Q: The target is the DUF11 domain-containing protein from Niallia circulans: AYDPDQPLDPDEPGKDPEDPIKTPPTETEVVSSAGELSSKKAVFNANGDAIDGQKVKVGDKLTYKITAENIKEATTIVKNVKVIDNIPEGLSYVPGTLTVNGEAKDDSAVNGQVVKVDNIGSLKGGEKVEVAFTVTVT

The starting antibody Fv, numbered sequentially along each chain, is: VH: QVQLVQSGAEVKKPGASVKVSCKASGYTFNSFNIHWVRQAPGQGLEWMGEIRPVFGLKNYNEKFNTRVTMTRDTSTSTVYMELSSLRSEDTAVYYCVLERFSIGSGRQLYWGQGTTVTVSS VL: DIQLTQSPSFLSASVGDRVTITCSASTSIYSVEWYQQKPGKAPKLLIYTTSNLASGVPSRFSGSGSGTEFTLTISSLQPEDFATYYCHQSNILTSTFGQGTKLEIK

Backbone model:
């Protein structure tokens, strides 16, 4: 039983309070279904290396990768999947970098510090979606 | 049809490096991720890390982090795993594993044929 | 670090038997995959996301579980099912295999 007006508690990447690039995991919304959505977020440096607890400098580019998965049986479905991510203060979205499963998505999904990807569609049990975008440290 | 073809068997001495290739055909780089998994003789499966070839994003098992490098060549649809400072316990079969992202198609995973790497003095 | 421990490590059974293999996680996880591996061959995906049959996998295979305890069941063992079985879990940054369960003919 999933309340479509209550976002999932996002998983938290890392627990280091001195790592300013770590943010709460992405909020997701499930409008209907017997399925269950789980999301995770990871951060990568400009060389593409995963980072956790590392310091960054002004001007650095970071890539965020968010995955959302329906973790229930293949006969279940999560409809109207949305991925919402709040870009923390000190980071700025790089236009043209948003993708869903590797395919470019319009920058209109980003408003200020909020990335909101609508119309991902439905995920059957065991299916997952990847949202990726780049930010610059400001 | 997705096909993964890995480079041939290697014999190396301790302290050397090995670079194993994995060529994917049948799909573009946009839609997949590549994992590397090894298996020593008589032992279980061990995940070494992954690369998202379209973006060059890499994530390594901490056990191998200082010795493993994963790269890609998008023009040839090929990914590489290089393991340096080889030891006898690195003797194993090394597999590349393609995970394809696709909505509506279920989980799609494809294994390469494996590359035997033998480390002996 | 998430560790997966399979039970039993070795299992001897006869054709027609019902077989259950358990995978215990060191912390709560969302789901597991199950793989079958025969000697000299790459592993084959049987079950994904705990309970979903991969394409072409016979319906005698089933999976279940949640939290820290997951099972693979073969409802009526066939000669071709004698193999080593692995559970596996992943998240965005880590991936772990269980140590394996070797299923042998009795």
């Amino acid at each position: 039983a999933y309340d479509p007006d209550q976002p999932l508690d996002p998983d938290e990447p890392g627990k280091d309070p001195e790592d300013p690039i770590k943010t709460p995991p992405t909020e997701t919304e499930v409008v209907s279904s017997a399925g269950e959505l789980s999301s995770k977020k990871a951060v990568f440096n400009a060389n593409g290396d995963a980072i956790d607890g590392q310091k960054v400098k002004v001007g650095d580019k970071l890539t965020y990768k968010i995955t959302a998965e329906n973790i229930k049986e293949a006969t279940t479905i999560v409809k109207n999947v949305k991925v919402i991510d709040n870009i923390p203060e000190g980071l700025s979205y790089v236009p043209g970098t948003l993708t869903v499963n590797g395919e470019a998505k319009d920058d209109s999904a980003v408003n200020g510090q909020v990335v909101k990807v609508d119309n991902i569609g439905s995920l059957k049990g065991g299916e997952k979606v990847e949202v990726a975008f780049t930010v610059t440290v400001t | 049809q997705v096909q993964l073809v890995q480079s041939g068997a290697e014999v190396k001495k301790p302290g050397a490096s090995v670079k194993v290739s994995c060529k994917a055909s049948g799909y573009t780089f946009n839609s997949f991720n590549i994992h590397w998994v090894r298996q020593a003789p008589g032992q279980g499966l061990e995940w070494m890390g992954e690369i998202r070839p379209v973006f060059g994003l890499k994530n390594y098992n901490e056990k191998f982090n200082t010795r493993v490098t994963m790269t890609r060549d998008t023009s040839t649809s090929t990914v590489y795993m290089e393991l340096s400072s080889l030891r006898s316990e690195d003797t194993a079969v090394y597999y590349c594993v393609l995970e394809r992202f696709s909505i509506g198609s279920g989980r799609q995973l494809y294994w390469g044929q494996g590359t035997t790497v033998t480390v002996s003095s | 670090d998430i560790q997966l421990t399979q039970s039993p490590s070795f299992l001897s059974a006869s054709v027609g038997d019902r077989v259950t293999i358990t995978c215990s996680a060191s912390t709560s996880i969302y789901s597991v995959e199950w793989y079958q591996q025969k000697p000299g061959k790459a592993p084959k995906l049987l079950i994904y996301t705990t309970s979903n049959l991969a394409s072409g996998v016979p319906s005698r295979f089933s999976g279940s579980g949640s939290g820290t305890e997951f099972t693979l069941t073969i409802s009526s063992l066939q000669p071709e099912d004698f193999a080593t079985y692995y559970c596996h879990q992943s998240n965005i940054l880590t991936s772990t295999f269980g140590q394996g369960t070797k299923l042998e003919i009795k």

A: All structures and binding effects here are computed predictions, not measurements.

Q: Does the first step, VH Lys58 to Gly with VL Tyr30 to Asn and Asn52 to Arg, match, exceed or fall short of the starting design?

A: Predicted binding falls far short, with no reliable pose. Originally, VH Lys58 pairs with target Asp49, VL Tyr30 rests against target Ser38, Lys40 and Ile71, and VL Asn52 hydrogen-bonds to target Ala74's backbone. Any of these could matter.

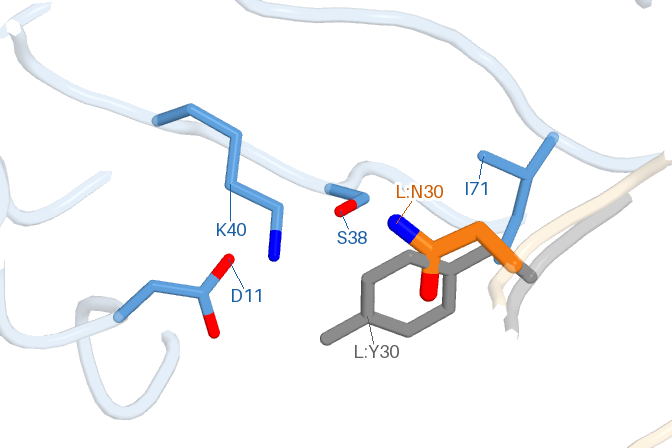
VL Tyr30 to Asn, overlaid on the earlier pose, with the old side chain gray, the new orange, and target Ser38, Lys40 and Ile71 blue. Throughout, dashed lines are the polar contacts of just the one model drawn; the text counts only contacts that most of the models share.

Q: Is VL Asn91 to Asp better, worse or equivalent?

A: A far worse binder is predicted. VL Asn91 has no stable target contact and the variant cannot be placed reliably, so contacts don't explain the loss.

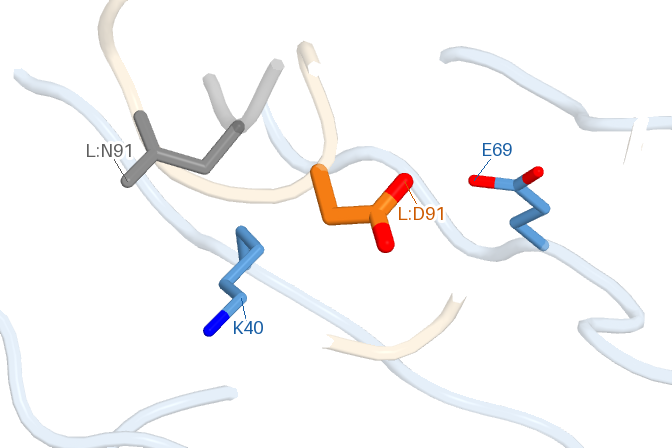
VL Asn91 to Asp, overlaid near target Lys40 and Glu69.

Q: What does VH Leu57 to Gly, with VL Tyr30 to Thr and Ser51 to Gly, do to the complex?

A: It weakens predicted binding. VH Gly57 loses leucine's packing against target Phe44 and Thr63, VL Thr30 keeps only target Ile71, and VL Gly51 gives up a marginal contact. Reduced packing is a plausible cause.

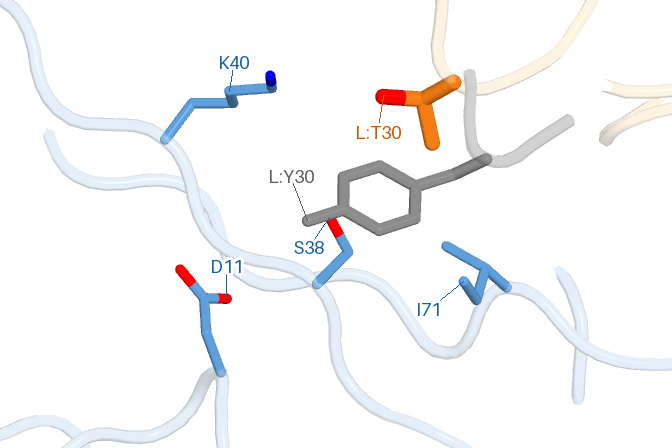
VL Tyr30 to Thr, beside target Ser38, Lys40 and Ile71.

Q: Is binding impaired by VH Lys58 to Gln and Arg107 to His, with VL Tyr30 to Arg?

A: Yes, severely in the prediction, which yields no dependable pose. Removing VH Arg107 could ease repulsion from target Lys128, but the step also removes the charge facing target Asp49 and may put arginine near target Lys40.

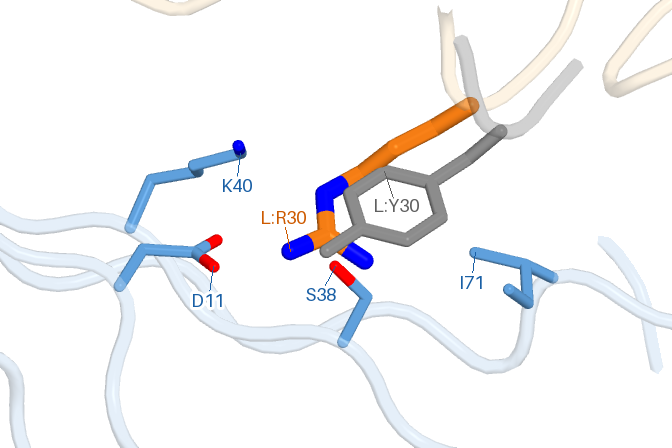
VL Tyr30 to Arg, overlaid near target Ser38, Lys40 and Ile71.

Q: Is VH Phe101 to Ile expected to increase affinity?

A: Yes, an increase is expected, making this the best design so far. This CDR-H3 residue still packs against target Asn101 but leaves target Lys128, while VH Phe55 gains target Ala132. A smaller, branched hydrophobe may fit better than the ring.

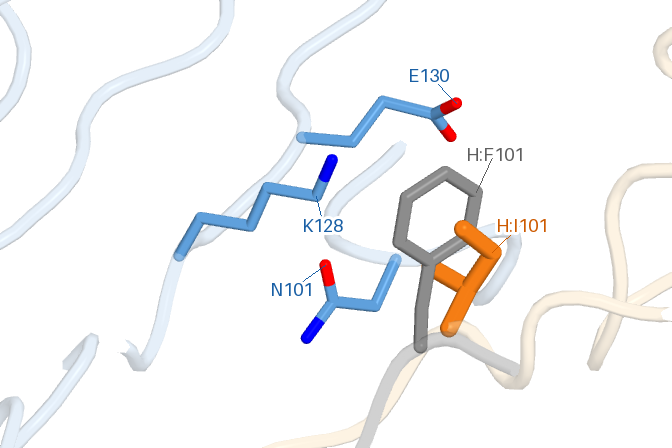
VH Phe101 to Ile, beside target Asn101, Lys128 and Glu130.

Q: With VH Arg52 to Ala, Phe55 to Val and Ser102 to Thr, does that design retain its binding?

A: Predicted binding falls short. VH Ala52 loses the salt bridge to target Glu130, VH Val55 keeps target Thr99 but not Ala132, and VH Thr102 makes no lasting contact. New contacts, including a hydrogen bond from VH Asn33 to target Glu130, apparently don't compensate.

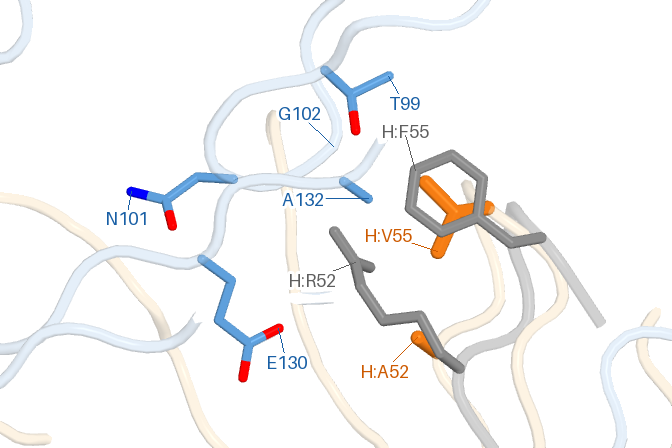
VH Phe55 to Val and Arg52 to Ala, beside target Thr99, Glu130 and Ala132.

Q: How does VH Leu57 to Phe, Glu99 to Asp and Arg107 to Tyr rate?

A: As a much worse predicted binder, with its placement uncertain. Shortening VH Glu99 might break its salt bridge to target Lys128, and a ring replacing VH Leu57 might crowd target Phe44.

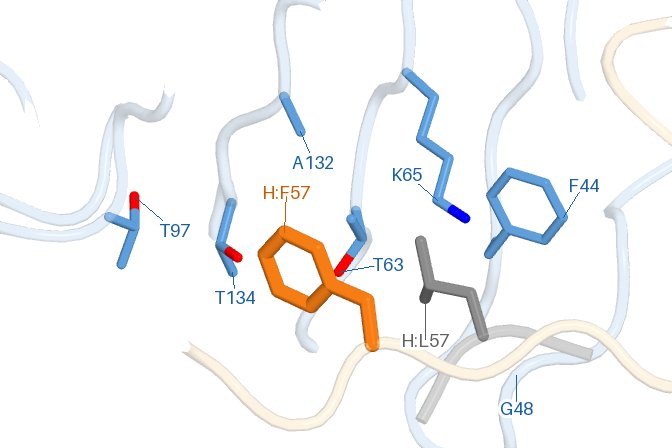
VH Leu57 to Phe, beside target Phe44, Thr63 and Lys65.

Q: What does VH Gly106 to Pro do to the strength of the complex?

A: Nothing notable is predicted, and it isn't kept. Backbone hydrogen bonds from VH Gly106 and Ser105 to target Glu127 disappear, suggesting they contribute little or that proline's rigidity offsets their loss.

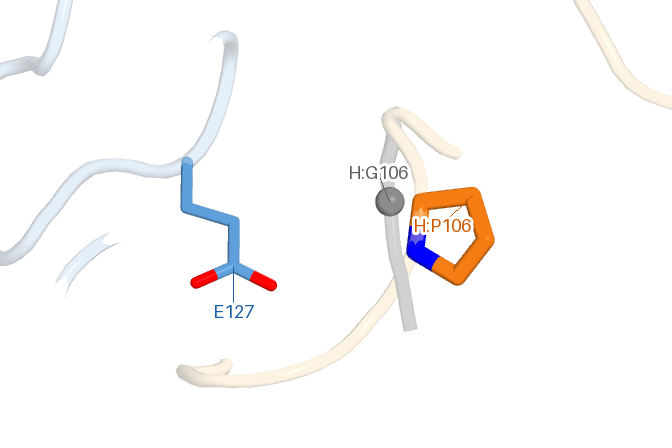
VH Gly106 to Pro, beside target Glu127.

Q: Do VH Leu57 to Ile and Ile103 to Asn, with VL Leu93 to Val, impair binding?

A: Yes, the modelled loss is large, and no clear pose emerges. VH Ile103 sits against target Leu123 and Val129, a hydrophobic patch that probably suits asparagine poorly. The other edits could disturb packing at target Phe44 and Ala42.

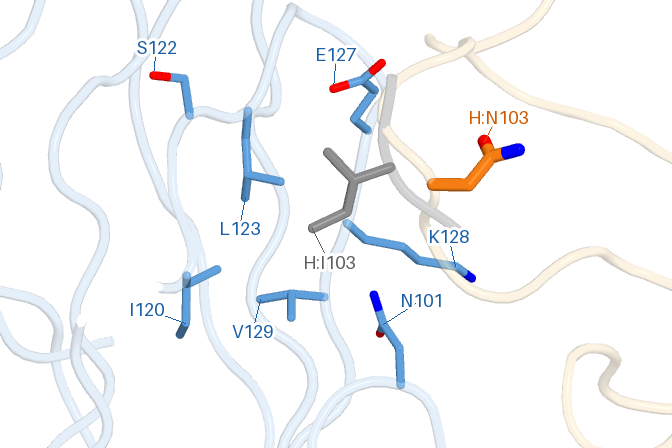
VH Ile103 to Asn, overlaid near target Leu123 and Val129.

Q: Should VH Leu57 to Tyr, Lys58 to Ile and Arg107 to Glu raise affinity?

A: No, a steep decrease is expected. Glutamate could complement target Lys128, but isoleucine cannot form a salt bridge with target Asp49, and tyrosine adds bulk near target Phe44. Without a trustworthy pose, the cause stays open.

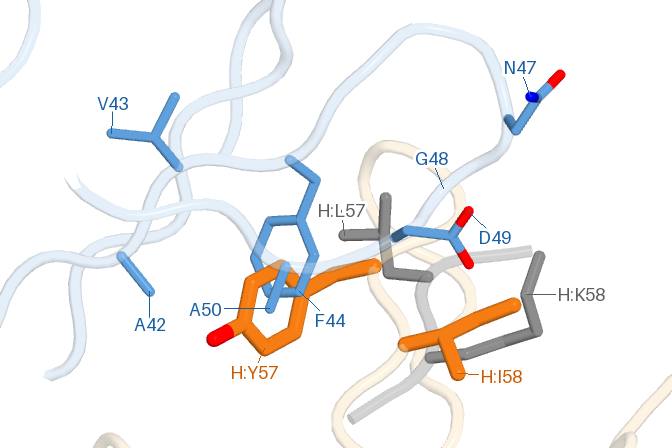
VH Leu57 to Tyr and Lys58 to Ile, overlaid near target Phe44 and Asp49.

Q: Do VH Asn30 to Thr and Gly106 to Pro, with VL Ser31 to Lys, match, exceed or trail the best design so far?

A: They exceed it in predicted binding and are carried forward. Where VL Ser31 only grazes target Glu69, lysine packs against it and forms a salt bridge. That seems the likeliest contributor, though it isn't isolated: VH Thr30 stays peripheral, and the proline alone is neutral. Meanwhile, VL Ile92 gains target Thr67 and VH Ile103 loses target Leu123.

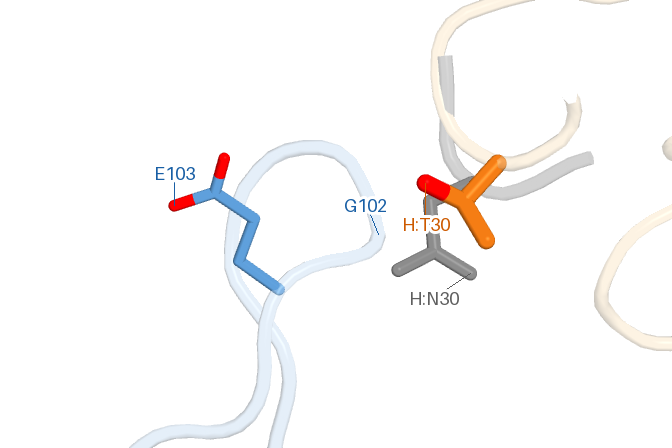
VH Asn30 to Thr, beside target Gly102 and Glu103.

Q: Is VH Arg52 to Tyr, with VL Tyr48 to Phe and Asn52 to Leu, better, worse or equivalent?

A: Far worse, by prediction. VH Tyr52 trades the salt bridge with target Glu130 for a hydrogen bond to target Gly102's backbone. Framework residue VL Phe48 loses target Gly126, and VL Leu52 touches target Ala74 without hydrogen-bonding. The original polar groups appear useful.

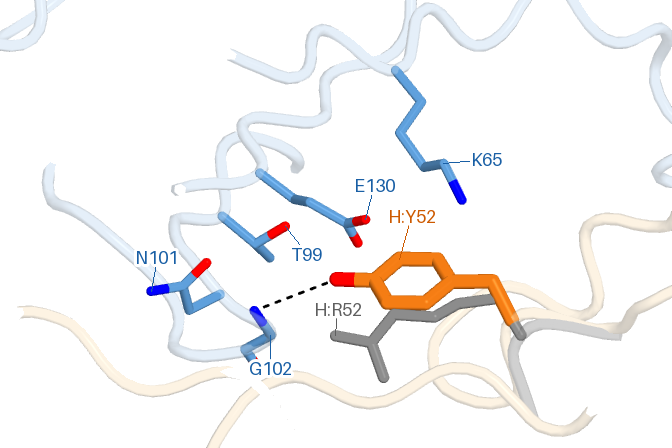
VH Arg52 to Tyr, beside target Gly102 and Glu130.

Q: How do VH Asn59 to Asp and Gly104 to Leu, with VL Tyr48 to Gly, affect the complex?

A: They greatly weaken modelled binding, leaving the pose unresolved. VH Asn59 lies against target Ala50, so aspartate might be repelled by neighbouring target Asp49. Leucine could crowd target Glu127, and glycine removes the ring covering target Gly126.

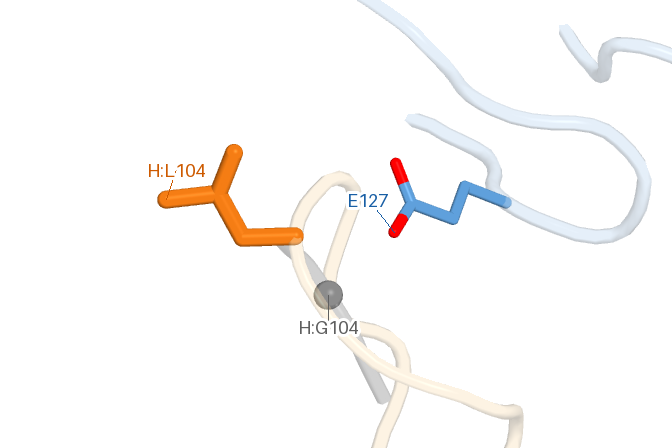
VH Gly104 to Leu, overlaid near target Glu127.

Q: Is binding impaired by VH Leu57 to Ile and Gly104 to Tyr, with VL Tyr30 to Arg?

A: Yes, heavy impairment is predicted, without a credible pose. Altered branching at target Phe44, bulk near target Glu127 and positive charge near target Lys40 are all possible causes.

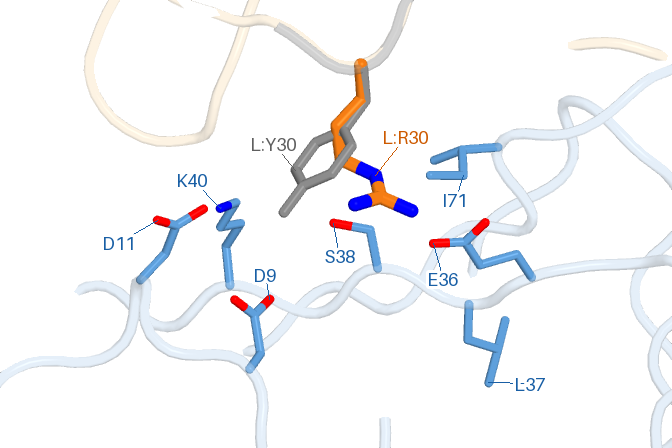
VL Tyr30 to Arg, overlaid near target Ser38, Lys40 and Ile71.

Q: Are VL Ile29 to Val, Tyr30 to Asp and Asn91 to Asp expected to increase affinity?

A: Yes, a gain is expected, and all three are kept. VL Asp30 in CDR-L1 and Asp91 in CDR-L3 both form salt bridges with target Lys40. VL Asp30 also hydrogen-bonds to target Ser38 and retains target Ile71, while VH Ile103 regains target Leu123. VL Val29 has no persistent contact. Since VL Asp91 alone fares badly in the starting design, its value seems to depend on the surrounding edits.

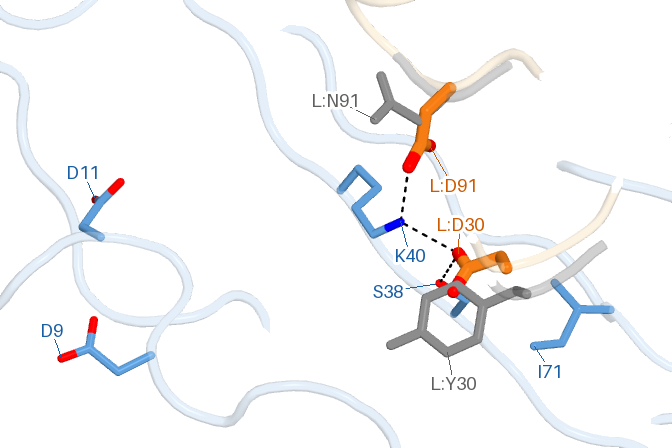
VL Tyr30 to Asp and Asn91 to Asp, beside target Ser38, Lys40 and Ile71.

Q: Does VL Asn52 to Lys retain that design's binding?

A: It falls far short in the prediction. This CDR-L2 position still touches target Ala74 but loses the hydrogen bond to its backbone and the packing against target Glu73. The pose shifts, separating VH Lys58 from target Asp49 and VH Phe55 from target Ala132. The short amide may help orient the whole Fv.

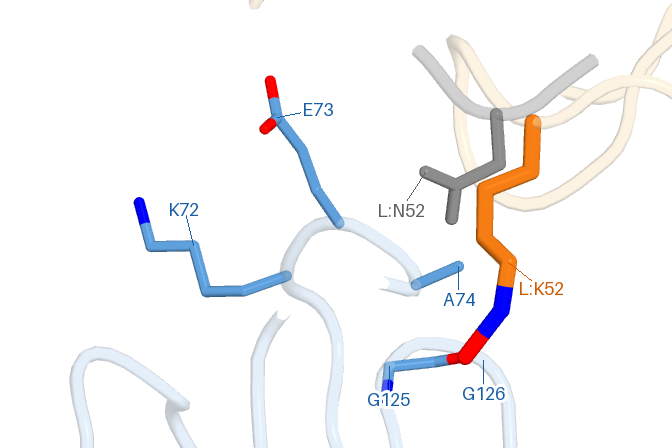
VL Asn52 to Lys, beside target Glu73 and Ala74.

Q: How does VH Arg52 to Asp, Glu99 to Gly and Arg100 to Gly rate?

A: As a far worse predicted binder. The salt bridges to target Glu130 and Lys128 vanish, as does VH Ile101's packing against target Asn101. VH Asp52 pairs with target Lys65 instead, apparently a poor exchange. VH position 100 has no stable target contact either way.

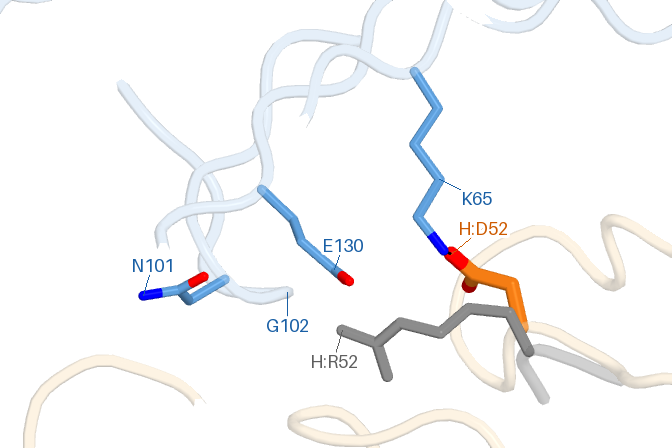
VH Arg52 to Asp, beside target Lys65 and Glu130.

Q: Which design is best overall?

A: The one carrying VH Asn30 to Thr, Phe101 to Ile and Gly106 to Pro, plus VL Ile29 to Val, Tyr30 to Asp, Ser31 to Lys and Asn91 to Asp. It is predicted to bind far better than the start, with a confidently modelled interface: VH: QVQLVQSGAEVKKPGASVKVSCKASGYTFTSFNIHWVRQAPGQGLEWMGEIRPVFGLKNYNEKFNTRVTMTRDTSTSTVYMELSSLRSEDTAVYYCVLERISIGSPRQLYWGQGTTVTVSS VL: DIQLTQSPSFLSASVGDRVTITCSASTSVDKVEWYQQKPGKAPKLLIYTTSNLASGVPSRFSGSGSGTEFTLTISSLQPEDFATYYCHQSDILTSTFGQGTKLEIK

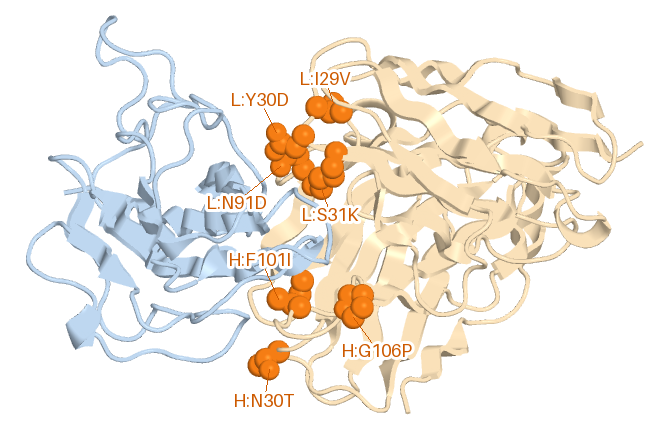
The final complex, target pale blue and binder pale orange, with side chains that differ from the start as orange spheres.

Q: What does this target want from a binder?

A: The predictions favor matched charges: VL Asp30 and Asp91 together at target Lys40, VL Lys31 at target Glu69, VH Arg52 at target Glu130, VH Lys58 at target Asp49, and VH Glu99 at target Lys128. They also favor hydrophobic packing from VH Phe55, Leu57, Ile101 and Ile103 and VL Tyr48, Ile92 and Leu93, plus a short amide at VL Asn52 for target Ala74's backbone.

They disfavor lysine at VL position 52 and VL Asp91 added alone to the start. Steps that remove salt bridges, replace VH Leu57, enlarge VH Gly104 or put arginine at VL position 30 also fare poorly, although those edits come in groups, so their separate effects remain uncertain.